# Refining a minibinder against a bacteriophage tail tube protein

The target is a bacteriophage tail tube protein, a building block of the tube that runs through a phage's tail.

Target sequence: MSQVTGRAWIRVDGQELRTLPGATLDPGGVTRKAVTGGGKVHGFQEEDRAPELDCKIARTKDLDIKWLGGLTNATVMFEEDIGEKHLLREAFTMETKLSQDGSVDLKMSAISCDKV

Starting 70-residue minibinder: SNSYSRSEQIMRNMLKVVEKSLRQRDFANAKRILKNMKRFASRSSGNKPALKKLLKQAEKMLKKAEKAAQ

The predicted pose of the binder on its target:
Amino acid sequence: MSQVTGRAWIRVDGQELRTLPGATLDPGGVTRKAVTGGGKVHGFQEEDRAPELDCKIARTKDLDIKWLGGLTNATVMFEEDIGEKHLLREAFTMETKLSQDGSVDLKMSAISCDKV
Amino acid sequence: SNSYSRSEQIMRNMLKVVEKSLRQRDFANAKRILKNMKRFASRSSGNKPALKKLLKQAEKMLKKAEKAAQ
């Protein structure tokens, strides 16, 4: 499983938004699986995926949902529950959705995602 | 390059945003994402036919949507 659970901070246009706990990140990147035969390792298979973030943001009166849906160049620091940190660069919003509990569901991708 | 290289997947994500923006008649957002697609394609190492194809697809979708809105 390539997804991790944690919390994100989204920084754009001088603002910093902290997500609610329970955000999930697929950092993307290469997954290698050994190719075996006859009890020997012959090589590796690779899968390469784009980074994707799923998170929730608390709805406040100051939160502009249209602005959130239009983010195209955000910086996201994602911290796993276990303490590992990932930096997403040039993150952009793929989807915003208002949940029944009043929070905003946010899906983002990015051009890179690196461990810090 | 692989059929599903990381750069291609990132471009496909951007294309999805362009398509969604156009369905919502948000031409400003579609143009912002298209600009990012152009910048990303130009910065990617190597000349990638797959990246150019996705960019051309996004440009075609925007042009068609703008014409239909006239």
């Amino acid at each position: 499983m390539s997804q991790v659970t944690g919390r994100a901070w989204i920084r754009v246009d001088g603002q910093e938004l902290r997500t609610l706990p329970g955000a999930t990140l697929d950092p993307g990147g290469v997954t290698r699986k050994a190719v075996t035969g006859g009890g020997k390792v012959h090589g590796f298979q690779e899968e390469d995926r784009a980074p994707e973030l799923d998170c929730k943001i608390a709805r406040t009166k100051d939160l502009d949902i249209k602005w959130l849906g239009g983010l195209t160049n955000a910086t996201v620091m994602f911290e796993e529950d276990i303490g590992e940190k990932h930096l997403l660069r040039e993150a952009f919003t793929m989807e915003t959705k208002l949940s029944q509990d009043g929070s905003v569901d946010l899906k983002m991708s990015a051009i890179s995602c690196d461990k810090v | 390059s692989n059929s599903y290289s990381r750069s291609e997947q990132i471009m496909r994500n951007m294309l999805k945003v362009v398509e969604k923006s156009l369905r919502q008649r948000d031409f400003a957002n579609a143009k912002r994402i298209l600009k990012n697609m152009k910048r990303f394609a130009s910065r990617s190492s190597g000349n990638k036919p797959a990246l150019k194809k996705l960019l051309k697809q996004a440009e075609k979708m925007l042009k068609k949507a703008e014409k239909a809105a006239q």

The site lies mostly on target strands and loops, where P51, F92, M94 and I111 offer a nonpolar surface bordered by acidic residues such as D48, E90 and E95. The binder meets it with helices 1 and 2. Every structure and binding effect here is a model prediction, not an experimental finding.

Each step changes the binder and compares it with the reference, the best design so far, initially the starting sequence.

## Step 1: M14A

The M14A variant has far lower predicted affinity than the reference. In binder helix 1, M14 rests against target F92, whereas the alanine variant has no reliable pose. Shortening the side chain probably leaves a gap beside the aromatic ring. Methionine stays.

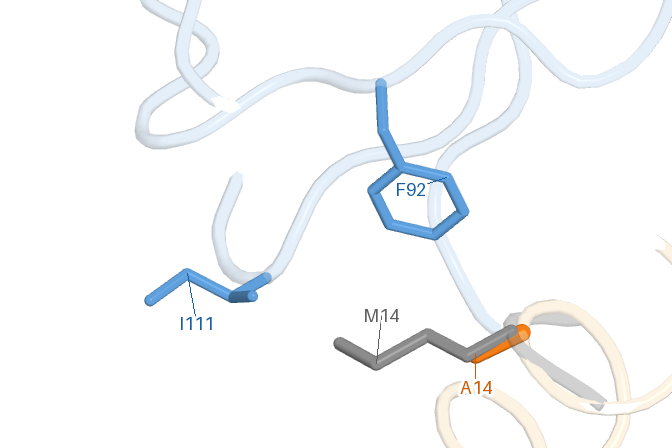
M14A overlaid on the earlier pose near target F92 and I111, with the old side chain gray, the new one orange and target residues blue. Each close-up shows one of several predicted models, with close polar atoms joined by dashes; the discussion ignores those that don't recur across predictions.

## Step 2: N36Q and R43K

Should the binder carry N36Q and R43K, its affinity is expected to hold roughly steady. In helix 2, N36 hydrogen-bonds to the backbone of target T72, while the longer glutamine reaches that of target E90. Lysine preserves the positive charge at binder position 43 and its salt bridge to E90. Neither change is kept.

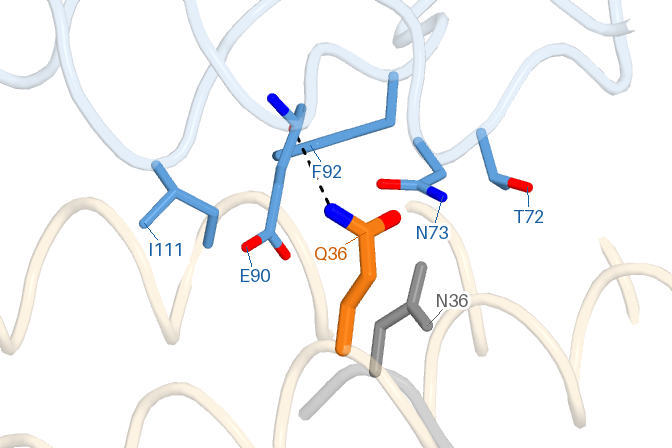
N36Q beside target T72, E90 and F92.

## Step 3: N36L

Following N36L, the complex shows improved predicted binding. Leucine gives up the hydrogen bond to target T72 and settles against target F92 and I111, while binder I33 loses its packing on T72. A compact, branched hydrocarbon seems to suit this nonpolar patch better than an amide. This variant becomes the reference.

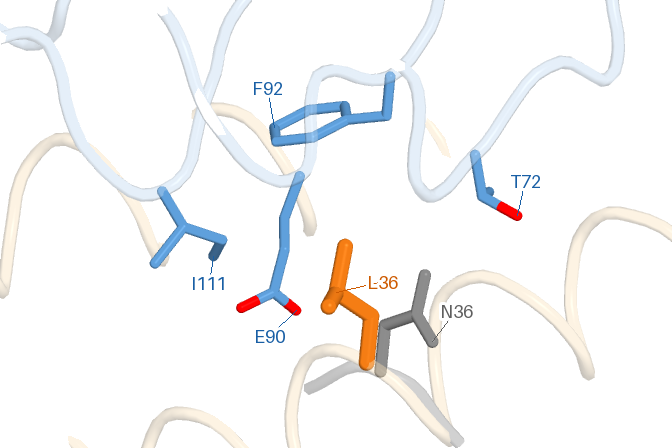
N36L among target T72, F92 and I111.

## Step 4: N13L

Once N13L is introduced, the modelled interaction weakens sharply. N13, in helix 1, hydrogen-bonds to target E52 and S109 while lying against F92, M94 and S109. Leucine retains only M94. Binder I33 regains target T72, but binder R6, Q9 and V17 each lose packing.

The substitution that helped at position 36 probably hurts here because this amide has polar partners that leucine cannot satisfy. Asparagine stays.

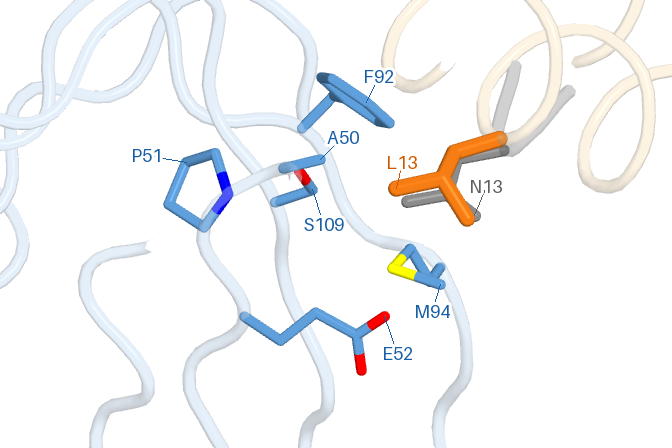
N13L near target E52, F92, M94 and S109.

## Step 5: N2H and S3H

With N2H and S3H installed, the binder is predicted to be about equivalent. These N-terminal loop positions make no lasting target contact before or after, which likely explains the indifference. The reference stands.

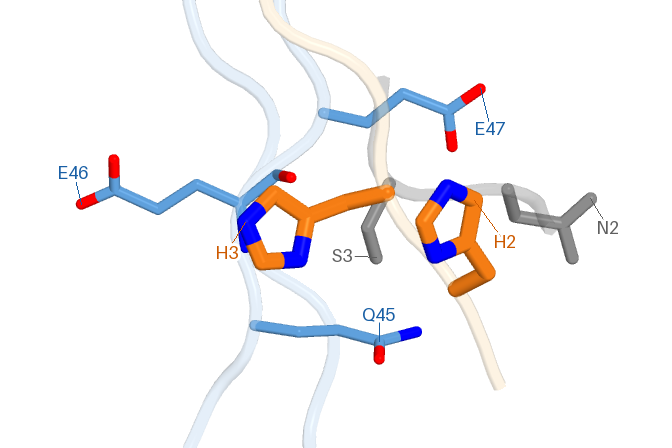
N2H and S3H near target Q45, E46 and E47, with the old binder overlaid on the new pose.

## Step 6: R32K

The R32K variant roughly matches the reference in computed affinity. In helix 2, R32 only grazes target G70 and T72. Lysine hydrogen-bonds to the G70 backbone and leans on T72, but these added contacts bring no clear benefit, and arginine is retained.

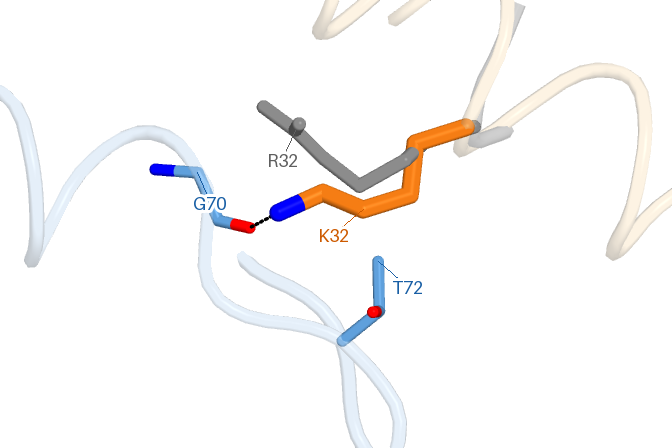
R32K beside target G70 and T72.

## Step 7: K20E and L36Y

Should the binder carry K20E and L36Y, its predicted affinity falls steeply. In the reference, helix 1's K20 brushes target M94 and E95, and L36 sits on target F92 and I111. The variant cannot be placed with confidence.

Glutamate may repel target E95, and tyrosine may be too bulky for leucine's space, but their effects cannot be separated. Both are discarded.

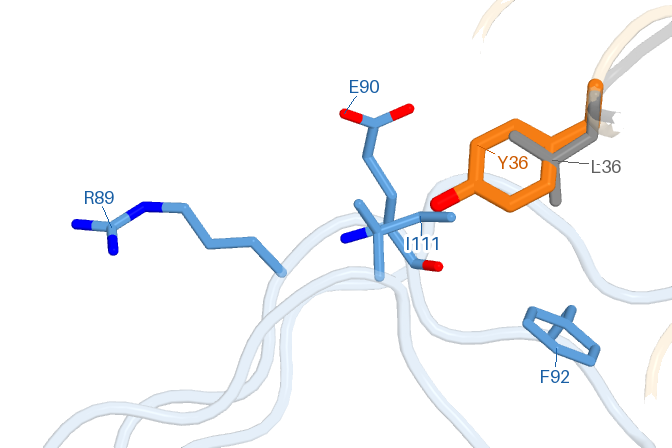
L36Y overlaid on the earlier pose near target E90, F92 and I111.

## Step 8: Q9N and K20R

Following Q9N and K20R, modelled binding improves. In helix 1, Q9 lies against target R49 and A50, while the shorter asparagine hydrogen-bonds to the backbone of target D48. Where K20 only skimmed the surface, arginine packs against target E95 and forms a salt bridge with it.

Elsewhere, binder Y4 gains a backbone hydrogen bond with target E46, binder R6 a salt bridge with D48, and binder K16 contact with M94. R6 loses its packing on target P51, and L36 on I111. Better polar pairing at both ends of this stretch plausibly explains the gain, though neither change can be credited alone. Both enter the new reference.

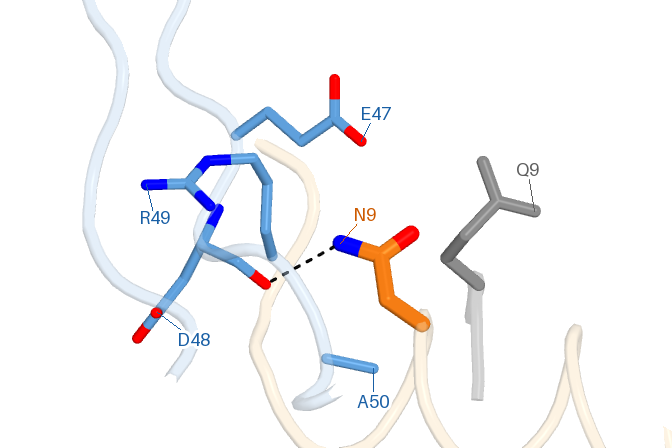
Q9N beside target D48, R49 and A50.

## Step 9: R6A

Once R6A is introduced, the predicted interaction weakens. R6, early in helix 1, forms a salt bridge with target D48 and a hydrogen bond to the R49 backbone. Alanine still touches D48 but can make neither bond.

Binder Y4 and K16 also lose contacts, and a new hydrogen bond from binder R20 to the target M94 backbone does not compensate. The long, charged side chain appears to anchor this end of the helix, and it stays.

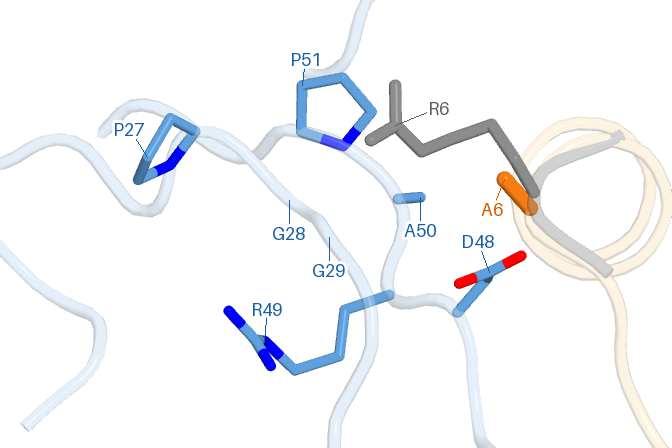
R6A near target P27, D48 and R49.

## Step 10: Y4E and I10Q

With Y4E and I10Q installed, the binder is predicted to be far inferior. In the reference, loop residue Y4 pairs its backbone with target E46 and D48 and rests on E47, while helix 1's I10 nestles against target A50, P51 and I111. No dependable pose emerges for the variant.

It brings negative charge to an acidic strand and a polar amide to a nonpolar patch. Either could be responsible, and neither is kept.

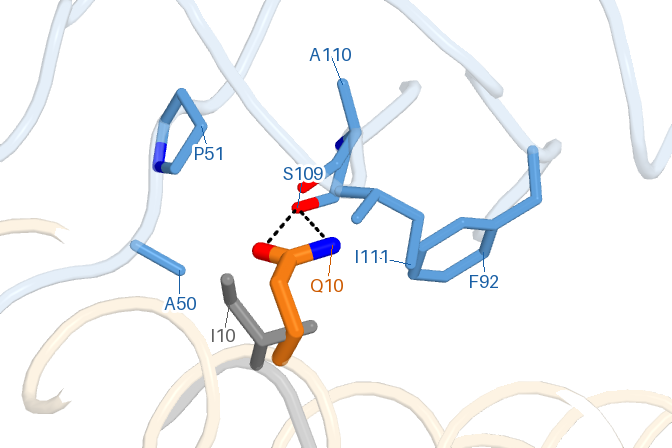
I10Q among target A50, P51 and I111.

## Step 11: F40H

The F40H variant has about the same computed affinity as the reference. Either ring at this helix 2 position packs against target I111, suggesting that a smaller, more polar one suffices. Binder I10 gains contact with target F92, while binder D26 loses its salt bridge to target K66. Phenylalanine remains.

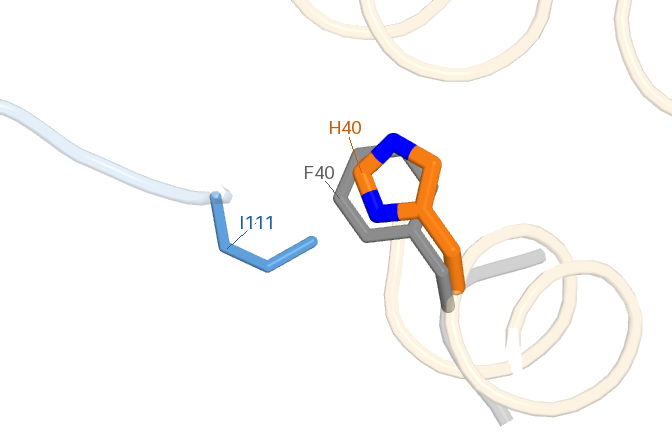
F40H beside target I111.

## Step 12: S3H and Y4P

Should the binder carry S3H and Y4P, its affinity is expected to stay about level. Proline, which lacks a backbone NH, loses Y4's pairing with target E46 and D48 and only grazes that strand. Histidine turns S3's faint contact with E46 into packing and a hydrogen bond to its backbone. Binder R6 also picks up target P27 and P51. These gains may offset the losses, and the reference stands.

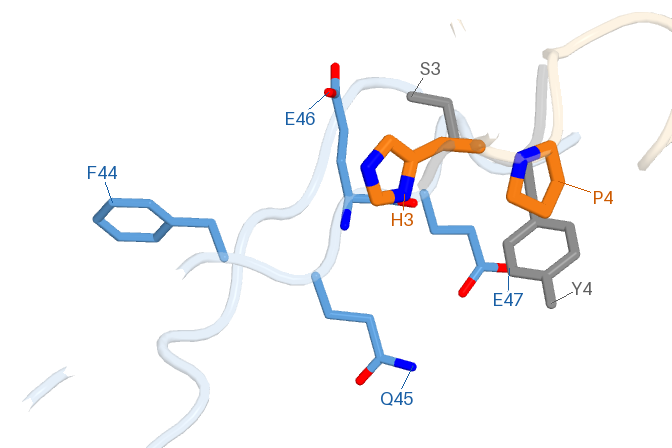
S3H and Y4P along target Q45, E46 and E47.

## Step 13: I33L

Following I33L, predicted binding is essentially unchanged. In helix 2, isoleucine just reaches target T72, and its isomer leucine lightly touches T72 and F92. Binder R6 gains a hydrogen bond to the target P27 backbone. Position 33 appears peripheral, and isoleucine stays.

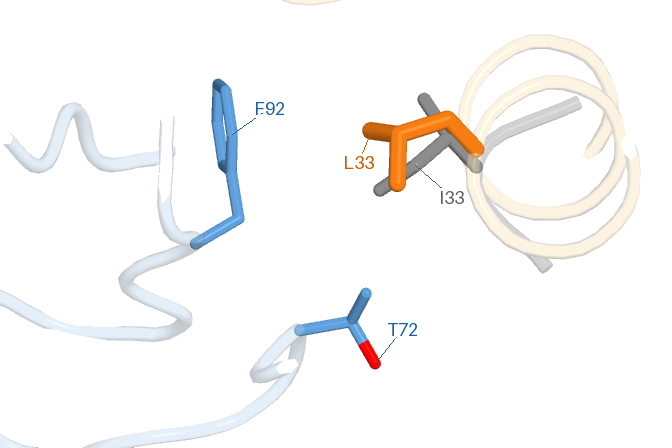
I33L near target T72 and F92.

## Step 14: S3H and I33L

Once S3H and I33L are introduced together, the modelled interaction persists much as before. Histidine packs on and hydrogen-bonds to target E46, which serine hardly reaches. Leucine again skims target T72 and F92, and binder R6 again bonds to the P27 backbone. Histidine's extra contacts bring no evident gain, perhaps because they are exposed to water. Neither change is adopted.

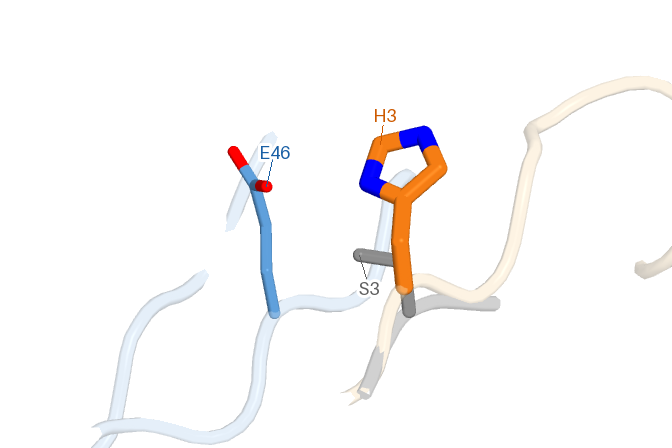
S3H beside target E46.

## Step 15: S1Q

With S1Q installed, the binder is expected to perform about equally. The terminal serine has no persistent target contact, and glutamine only brushes target Q45. Binder Y4 loses its packing on target E47 without apparent cost. Serine remains.

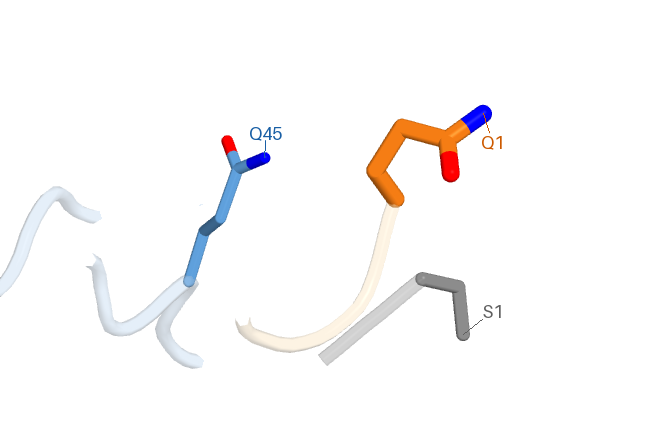
S1Q near target Q45.

## Step 16: Y4P

The Y4P variant is roughly level with the reference in predicted affinity. Proline again gives up the backbone pairing and the packing on target E47, retaining only a light touch on D48. Binder S3 now packs on target E46 and hydrogen-bonds to its backbone, so the loop seems able to compensate without step 12's histidine. Tyrosine is retained.

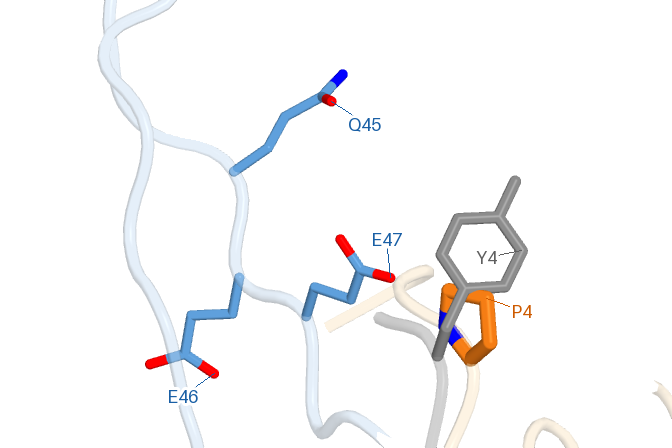
Y4P along target Q45, E46 and E47.

## Step 17: N2H and N9L

Should the binder carry N2H and N9L, its predicted affinity falls. In the current reference, N2 pairs its backbone with target E46, whereas histidine makes no lasting contact. Leucine lies against target D48 and R49 but cannot replace N9's hydrogen bond to the D48 backbone. Binder Y4 also loses its backbone pairing, and binder R6 its bond to R49.

The polar network along this strand appears to loosen. N2H was tolerated in step 5, but N2 had no steady contact then, so N9L alone cannot be blamed. Both are dropped.

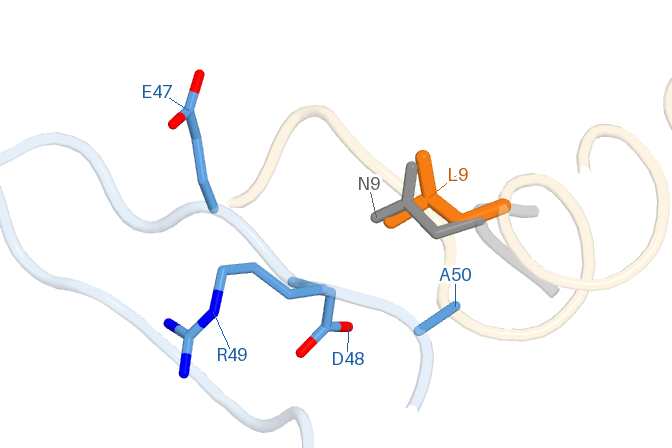
N9L beside target D48, R49 and A50.

## The resulting design

The best design comes from step 8 and carries Q9N, K20R and N36L. It has a confidently modelled interface and is predicted to bind far better than the starting design.

Final sequence: SNSYSRSENIMRNMLKVVERSLRQRDFANAKRILKLMKRFASRSSGNKPALKKLLKQAEKMLKKAEKAAQ

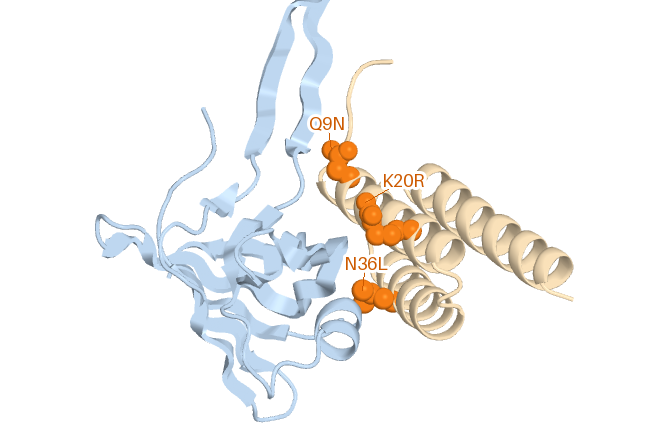
The whole final complex, with the target pale blue, the binder pale orange and side chains that differ from the start as orange spheres.

## What this target wants from a binder

The predictions favor nonpolar side chains over target P51, F92, M94 and I111, supplied by binder I10, M14, V17, L36 and F40. The clearest evidence supports methionine over alanine at position 14 and leucine over asparagine at 36. Beside this patch, binder position 13 favors asparagine, whose amide can bond to target E52 and S109.

At the acidic rim, the favored design pairs binder R6 with target D48, R20 with E95 and R43 with E90, while binder N9 bonds to the D48 backbone. The support for N9 and R20 is joint. Binder positions 1 to 4, 32, 33, 40 and 43 tolerate some substitutions, but added contacts there bring no predicted gain.

The models argue against trimming binder M14 or R6 to alanine and against leucine at position 13. They also disfavor K20E with L36Y, Y4E with I10Q, and N2H with N9L. Those paired results suggest, without isolating a cause, avoiding negative charge near the acidic rim, excess bulk or unpartnered polar groups on the nonpolar patch, and hydrocarbons where the target offers a hydrogen bond.